# Refining an antibody Fv against YghG

The target is YghG, a lipoprotein from Escherichia coli. Its site combines several helical surfaces with the edge of a neighbouring sheet.

Target sequence: CASHNENASLLAKKQAQNISQNLPIKSAGYTLVLAQSSGTTVKMTIISEAGTQTTQTPDAFLTSYQRQMCADPTVKLMITEGINYSITINDTRTGNQYQRKLDRTTCGIVKA

Starting Fv: VH: EVQLVESGGGLVQPGRSLRLSCTASGFDLDFRSIDWVRQAPGKGLEWVAEIRTKVYGYHTEYAESVKGRFTISRDDSKSIVYLQMNSLRTEDTALYYCTRDMGVLGPFSQGRTFVVWGKGTTVTVSS VL: DIQMTQSPSSVSASVGDRVTITCRASQSISDYLNWYQQKPGKAPKLLIYKANNLQSGVPSRFSGSGSGTDFTLTISSLQPEDFASYFCQQYYSSPVTFGGGTKVEME

Structure prediction before any mutation:
């Protein structure tokens, strides 16, 4: 059998591929443009474009995103298997970048 | 390339059964719900059934018009979804599509927004 | 079940025309509405998701608007490849339901 880290890396790759097939997708003035894997991390890149009205600041959007992701049964399973998510917003209106990491700690996933 | 391919359609008499297959390729079926949608000749689209993933207990849902007669199932190891159609009626005559939604997570989730469609398989129920 | 009523059922138009198709839900569906294009002998193709978001690869002459019960698909300048049938679809509640369709045909 493959090691835990090798299995998690394969799952991260599969999850990133699954997410990527329907991109780009827009929500609330933000666009998810890219999903990639790096080791056991699924990296997700979001942009906010000039001329697009957003209903939330990037930090507020990421907080809402974290809450929704951490409640998702698929995301919970992935994190339990050793995957983490790195979510980045590149705000092209200001040039600022915002990041969140979703893992066992930040999602509050406790071993039963 | 992401594809869905339906098969198993044909001409049958009322009261008989058929099993449709939907073969998925280019994506991991383990991560995706699959729906069946049908279109009677010259008519609009009607949703038929949904089967969700293992994480959701393979939950199924059916249109009222087919409940009790149709069963949706999946074999993720073969990347196939089935629609078992029993007690067929003339009003079941249609082109049957299998579909996959967008399925993206969190605030970008667009469940039941159908992006991938097969070419369909024709079911004709007539005496 | 939420009924989706499309109008008109058909429209005759010429290349270059502005075409407007409406869809009315029997109860509020917020903005959980999609638009599809279907050409004869082909599967439906997603055009607009969540009322007003253009699907990747769909020309910008297509646009969607509305919320609640009344929704509109607009083709700003009809092209030859736009002669097709168009369907709205709600996903606010199960079962998902489609409109009866609007056929856009050459005058």
């Amino acid at each position: 059998c493959a090691s835990h880290n090798e299995n998690a890396s394969l799952l991260a790759k599969k999850q990133a591929q699954n997410i990527s097939q329907n991109l780009p997708i827009k929500s609330a003035g933000y666009t998810l443009v890219l999903a990639q894997s790096s080791g056991t991390t699924v990296k997700m890149t979001i942009i906010s474009e000039a001329g697009t009205q957003t209903t939330q600041t990037p930090d507020a959007f990421l907080t809402s995103y974290q809450r929704q992701m951490c409640a998702d049964p698929t995301v919970k399973l992935m994190i339990t298997e050793g995957i983490n998510y790195s979510i980045t917003i590149n705000d092209t209106r200001t040039g600022n970048q915002y990041q969140r990491k979703l893992d066992r700690t930040t999602c509050g996933i406790v071993k039963a | 390339e992401v594809q869905l391919v339906e098969s198993g359609g044909g001409l049958v008499q009322p009261g008989r059964s058929l099993r449709l297959s939907c073969t998925a390729s280019g994506f991991d079926l383990d991560f995706r719900s699959i729906d069946w949608v049908r279109q009677a000749p010259g008519k609009g689209l009607e949703w038929v059934a949904e089967i969700r993933t293992k994480v959701y207990g393979y939950h199924t849902e059916y249109a009222e018009s087919v409940k009790g007669r149709f069963t949706i199932s999946r074999d993720d190891s073969k990347s196939i979804v089935y629609l078992q159609m029993n007690s067929l009626r003339t009003e079941d005559t249609a082109l049957y599509y299998c579909t996959r939604d967008m399925g993206v997570l969190g605030p970008f989730s667009q469940g039941r927004t159908f992006v991938v469609w097969g070419k369909g398989t024709t079911v004709t129920v007539s005496s | 079940d939420i009924q989706m009523t499309q109008s008109p059922s058909s429209v005759s138009a010429s290349v270059g025309d502005r075409v407007t198709i409406t869809c009315r839900a029997s109860q509020s569906i917020s903005d959980y509405l999609n638009w599809y294009q279907q050409k004869p002998g082909k599967a439906p193709k997603l055009l607009i998701y969540k009322a007003n978001n253009l699907q990747s690869g769909v020309p910008s002459r297509f646009s969607g608007s509305g919320s609640g019960t009344d929704f509109t698909l607009t083709i700003s300048s009809l092209q030859p490849e736009d002669f097709a049938s168009y369907f709205c679809q709600q996903y606010y509640s199960s079962p998902v339901t489609f409109g009866g369709g609007t056929k856009v045909e050459m005058e």

All structures and outcomes here are computed, and nothing has been measured. Numbering is sequential along each chain. Binder residues carry VH or VL, and unmarked residues belong to YghG. Each design is made from, and compared with, the best so far, called the template.

## 1. VH R32Y and L105F

VH R32Y with L105F is expected to leave affinity about unchanged, so the template stays. VH Tyr32 keeps the arginine's hydrogen bonds to Asn22 and the Asn18 backbone but loses the Asn18 side chain. VH Phe105 trades Met69 for Gln15, Asp72, Thr74 and Val75. Gains and losses may cancel.

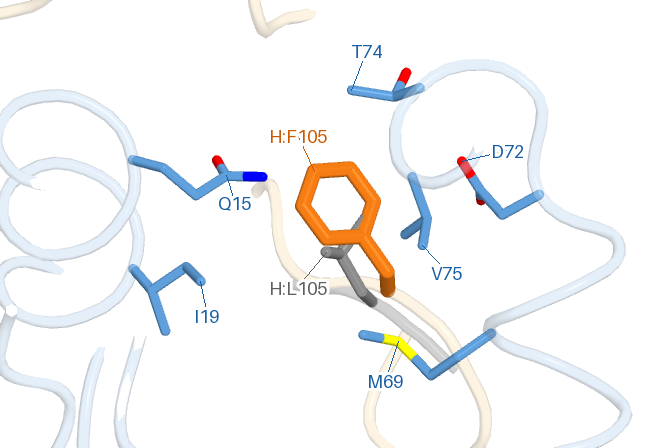
VH L105F, with the old side chain gray and the new orange, among target residues in blue including Gln15, Met69 and Val75. Dashes in these pictures mark polar contacts in a single prediction; the text follows the consensus of the predictions, so the two can differ.

## 2. VH Y58F, L105V and S109D

Together, VH Y58F, L105V and S109D are expected to enhance affinity, and all enter the template. The shorter VH Val105 retains Met69 and adds packing against Asp72, which also gains a hydrogen bond from VH Tyr56. The other two positions make no consistent contact before or after, though their contributions cannot be excluded.

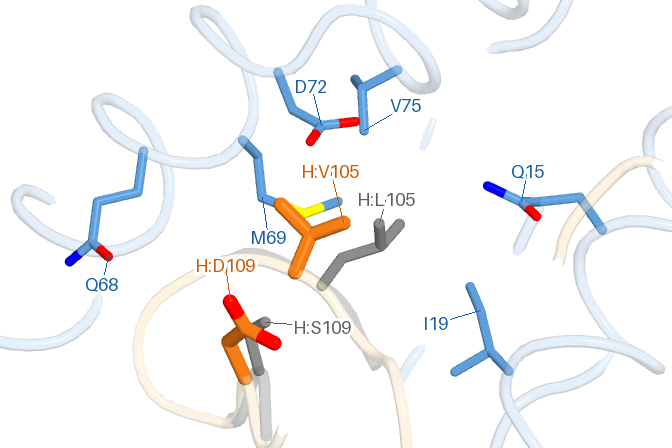
VH L105V and S109D near Gln68, Met69 and Asp72.

## 3. VH R32T and Q110L

VH R32T plus Q110L is expected to reduce affinity slightly. Threonine only grazes Asn18, where arginine made hydrogen bonds, probably for lack of reach. VH Leu110 meets Ile25 more fully than glutamine did, apparently without compensating.

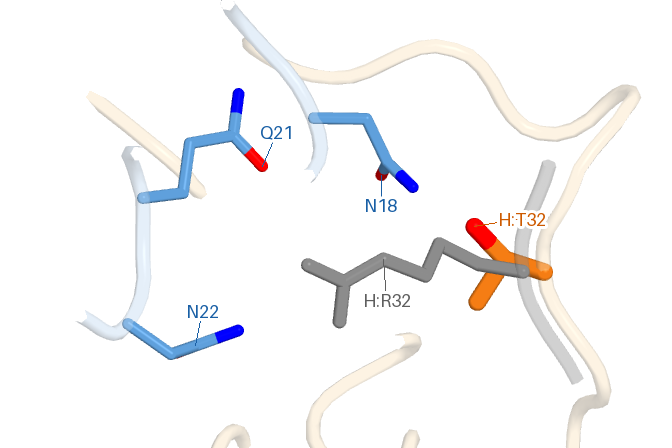
VH R32T beside Asn18, Gln21 and Asn22.

## 4. VH G106T and P107Y

A large reduction in affinity is expected from VH G106T and P107Y. The proline lay against Phe61 and Tyr65, its backbone bonded to Ser27, whereas tyrosine rests on Ile25. VH residue 106 moves from the fringe of Tyr65 and Gln68 to Asn22. Glycine and proline have unusual backbone preferences, so replacing both plausibly reshapes CDR-H3.

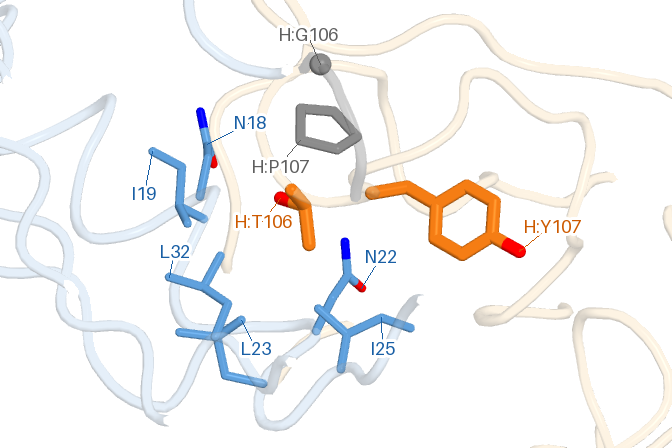
VH G106T and P107Y near Asn22 and Ile25, with the old binder superposed on the new pose.

## 5. VH V104G and VL Y91H

VH V104G with VL Y91H is expected to enhance affinity slightly, and both are carried forward. Glycine gives up most of valine's contact with Ile25, but neighbouring VH Val105 now reaches Ile19 and Tyr65 instead of Asp72. A freer backbone may let the loop settle, although VL residue 91, without lasting contact in either form, could act indirectly.

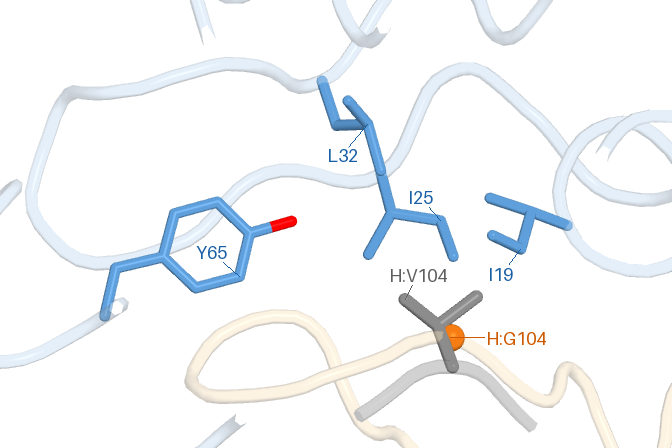
VH V104G with Ile19, Ile25 and Tyr65.

## 6. VH V55T and V115Y

The replacements VH V55T and V115Y are expected to reduce affinity. Threonine keeps Pro73 and Thr74 and hydrogen-bonds to the latter, but loses Leu77. VH Tyr115 leans on Asn22, which valine only brushed. An exposed hydrogen bond may be poor payment for nonpolar packing, but either replacement could be responsible.

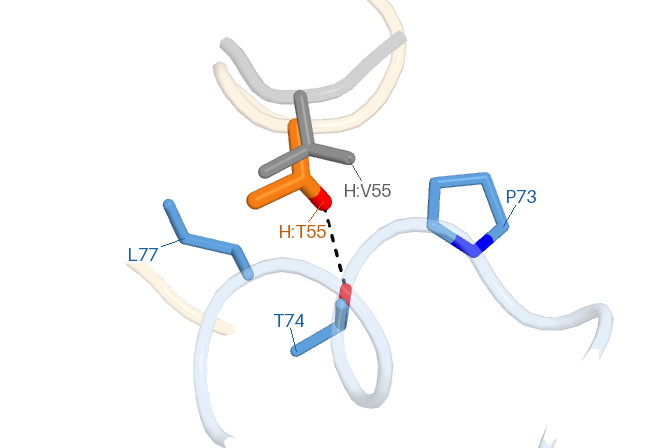
VH V55T against Pro73, Thr74 and Leu77.

## 7. VH R32D, V55S and V105F

Combining VH R32D, V55S and V105F is expected to reduce affinity. Aspartate holds the Asn18 side chain but loses arginine's bond to its backbone, and serine exchanges Leu77 packing for a bond to Thr74. VH Phe105 leaves Tyr65 and spreads onto Gln15, Asp72, Thr74 and Val75, a broader footprint that does not rescue the design.

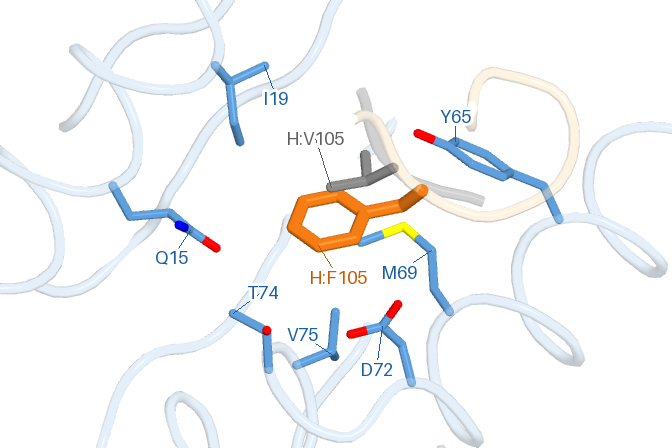
VH V105F among Gln15, Ile19, Tyr65, Met69 and Val75.

## 8. VH D101Q and VL Y49L

Reduced affinity is expected for VH D101Q with VL Y49L. The framework tyrosine hydrogen-bonded to the Lys26 backbone, which a leucine side chain cannot do. VH residue 101 also loses a marginal contact with Asn22. The missing bond at the strand is a likely cost.

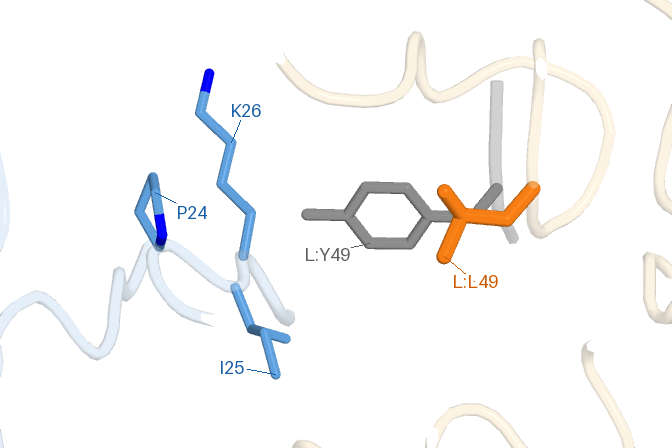
VL Y49L beside Pro24, Ile25 and Lys26.

## 9. VH G103S, D109S and Q110L

VH G103S, D109S and Q110L are expected to reduce affinity sharply. VH residue 103, formerly just touching Ile25, gains a backbone bond to Asn22, while VH residue 109 remains without stable contact. Here leucine engages Ile25 less than glutamine did. Elsewhere VH Phe31 loses Gln15 and Met78, and VH Val105 loses Ile19. These shifts hardly explain so large a drop.

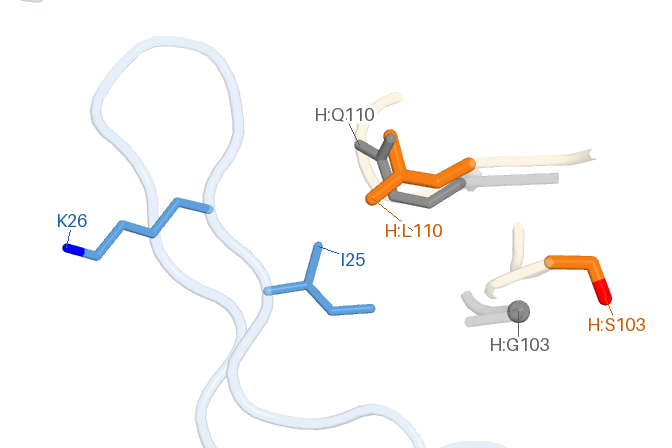
VH G103S and Q110L near Ile25 and Lys26.

## 10. VH F31Y and V105I

With VH F31Y and V105I, predicted affinity holds about level and the template stands. Tyrosine keeps Asn18 but gives up phenylalanine's packing with Lys14, Gln15, Thr74 and Met78. Isoleucine preserves Ile19, Tyr65 and Met69 and adds Val75, perhaps offsetting that loss.

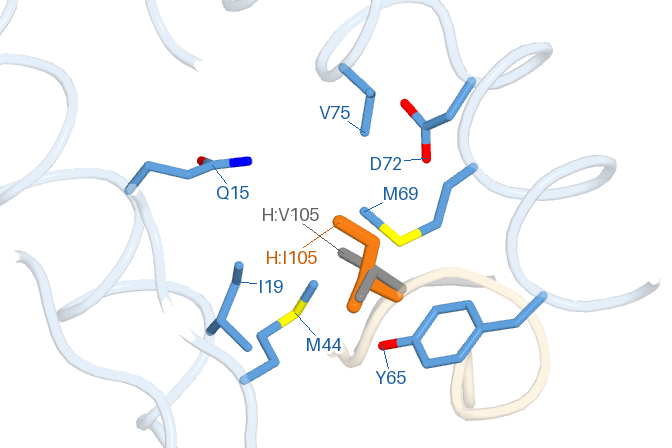
VH V105I among Ile19, Tyr65, Met69 and Val75.

## 11. VH F108M and VL S56F

VH F108M with VL S56F is expected to reduce affinity greatly. VH Phe108 occupies a hydrophobic pocket between sheet and helix, lined by Ile25, Leu32, Ile46, Phe61 and Tyr65. Methionine stays there but loses Lys26 and Thr31, and a flexible chain probably fills the space less well than a flat ring. VL Phe56 packs against Pro24, which serine scarcely reached.

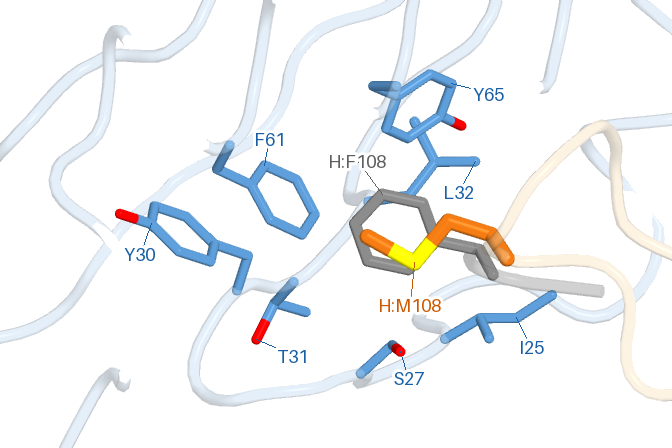
VH F108M surrounded by Ile25, Leu32, Phe61 and Tyr65.

## 12. VH M102Y, P107N and F108R

A steep reduction in affinity is expected with VH M102Y, P107N and F108R. Tyrosine retains methionine's contacts with Asn22 and Ile25, but asparagine abandons proline's partners for Ile25. Arginine leaves most of the pocket and bonds to Ser64 and Gln68, presumably because burying its charge is costly.

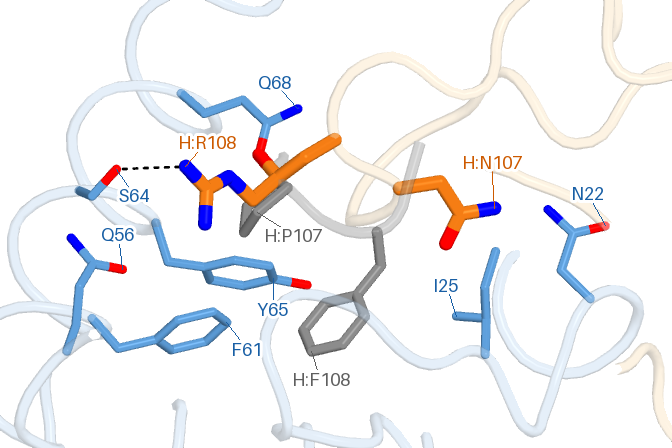
VH P107N and F108R with Ile25, Ser64, Tyr65 and Gln68.

## 13. VH F31N, VH R32T and VL L54S

VH F31N, VH R32T and VL L54S are expected to reduce affinity substantially. Asparagine engages only Asn18, whereas phenylalanine bridged the helices carrying Lys14 and Met78. Threonine loses arginine's bonds to Asn18, and VL Ser54 merely comes within reach of Lys26. New salt bridges from VH Asp28 and VH Asp30 to Lys14 seem unable to compensate.

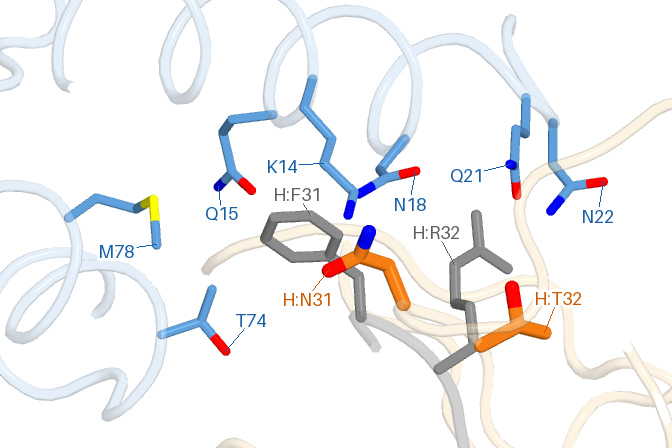
VH F31N and R32T facing Lys14, Asn18 and Met78.

## 14. VH F27Y, VH V55H and VL S56W

The design with VH F27Y, VH V55H and VL S56W is expected to reduce affinity. Tyrosine keeps Gln21, and tryptophan firms up serine's faint contact with Pro24. Histidine bonds to Thr74 and retains Leu77 but loses Pro73. Polarity may suit this patch poorly, though with several bonds gained elsewhere the contacts give no clear explanation.

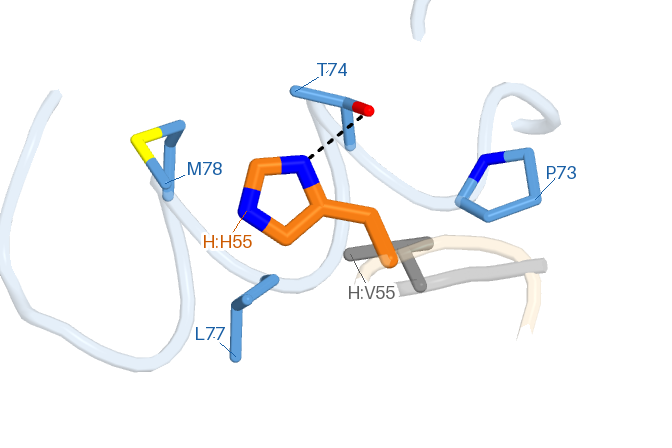
VH V55H beside Pro73, Thr74 and Leu77.

## 15. VH S33W and VL P95T

VH S33W and VL P95T are expected to enhance affinity, and both join the template. Neither position contacts YghG consistently, before or after. VH Phe31, however, exchanges Gln15 and Thr74 for Leu11 and a backbone bond to Asn18, while VH Arg32 regains Asn22 as VH Arg100 releases it. The benefit is probably indirect, perhaps through repositioning CDR-H1, and cannot be assigned to either replacement.

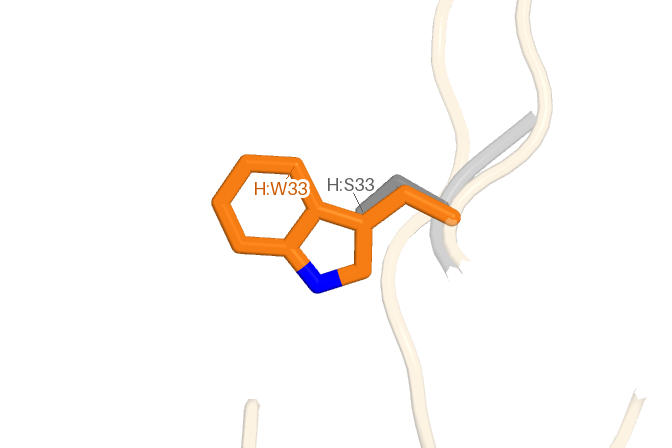
VH S33W, with no target residue near enough to draw.

## 16. VH V55F and M102L

Little change in affinity is expected from VH V55F with M102L, and neither is kept. Phenylalanine retains Leu77 and trades Pro73 for Thr74 and Met78. Leucine preserves methionine's packing and backbone bond with Asn22 but loses Ile25. Both positions remain hydrophobic, which may explain the tolerance.

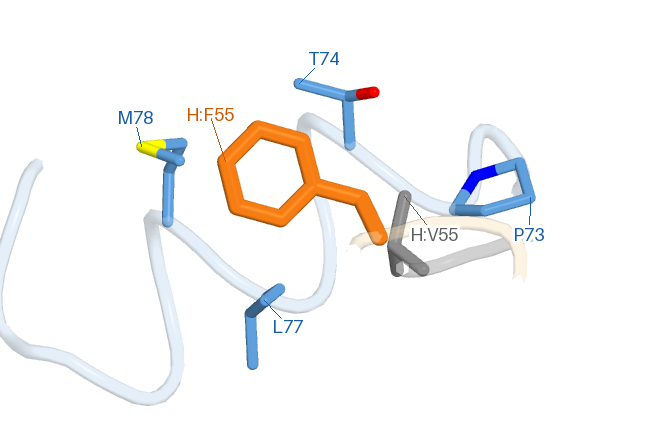
VH V55F with Pro73, Thr74, Leu77 and Met78.

## The final Fv

Design 15 is the best, with predicted affinity far above the start. It carries VH S33W, Y58F, V104G, L105V and S109D, plus VL Y91H and P95T.

Final sequence: VH: EVQLVESGGGLVQPGRSLRLSCTASGFDLDFRWIDWVRQAPGKGLEWVAEIRTKVYGFHTEYAESVKGRFTISRDDSKSIVYLQMNSLRTEDTALYYCTRDMGGVGPFDQGRTFVVWGKGTTVTVSS VL: DIQMTQSPSSVSASVGDRVTITCRASQSISDYLNWYQQKPGKAPKLLIYKANNLQSGVPSRFSGSGSGTDFTLTISSLQPEDFASYFCQQHYSSTVTFGGGTKVEME

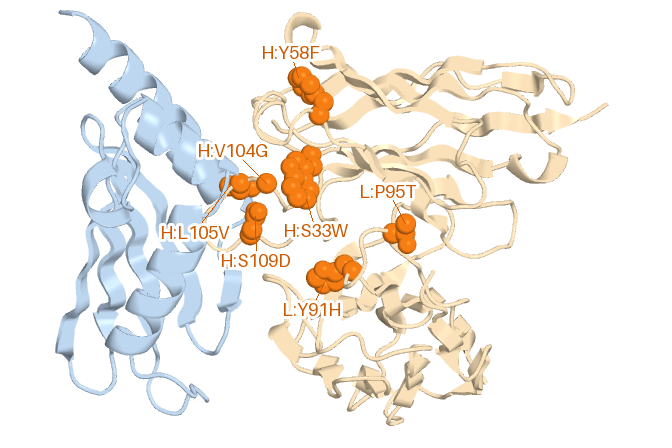
The final complex, with YghG pale blue, the Fv pale orange and side chains that differ from the start as orange spheres.

## What YghG wants from a binder

The predictions favor a CDR-H3 that seats VH Phe108 among Ile25, Leu32, Ile46, Phe61 and Tyr65, preceded by VH Gly106 and VH Pro107. In the confidently modelled final complex, that proline lies against Ile19, Met44 and Met69. Every design altering this stretch fares far worse, though always with more than one replacement. VH position 105 appears to accept several hydrophobic side chains.

Along the helices, the predictions favor an aromatic at VH 31, a long hydrogen-bonding side chain at VH 32 for Asn18 and Asn22, and a nonpolar residue at VH 55 near Leu77. At the strand, they favor keeping VL Tyr49 bonded to the Lys26 backbone.

They argue against charge in the pocket, short polar residues at VH 31 and 32, and trading packing for a hydrogen bond to Thr74. The improved designs all preserve these anchors and change residues around them, often ones with no direct target contact.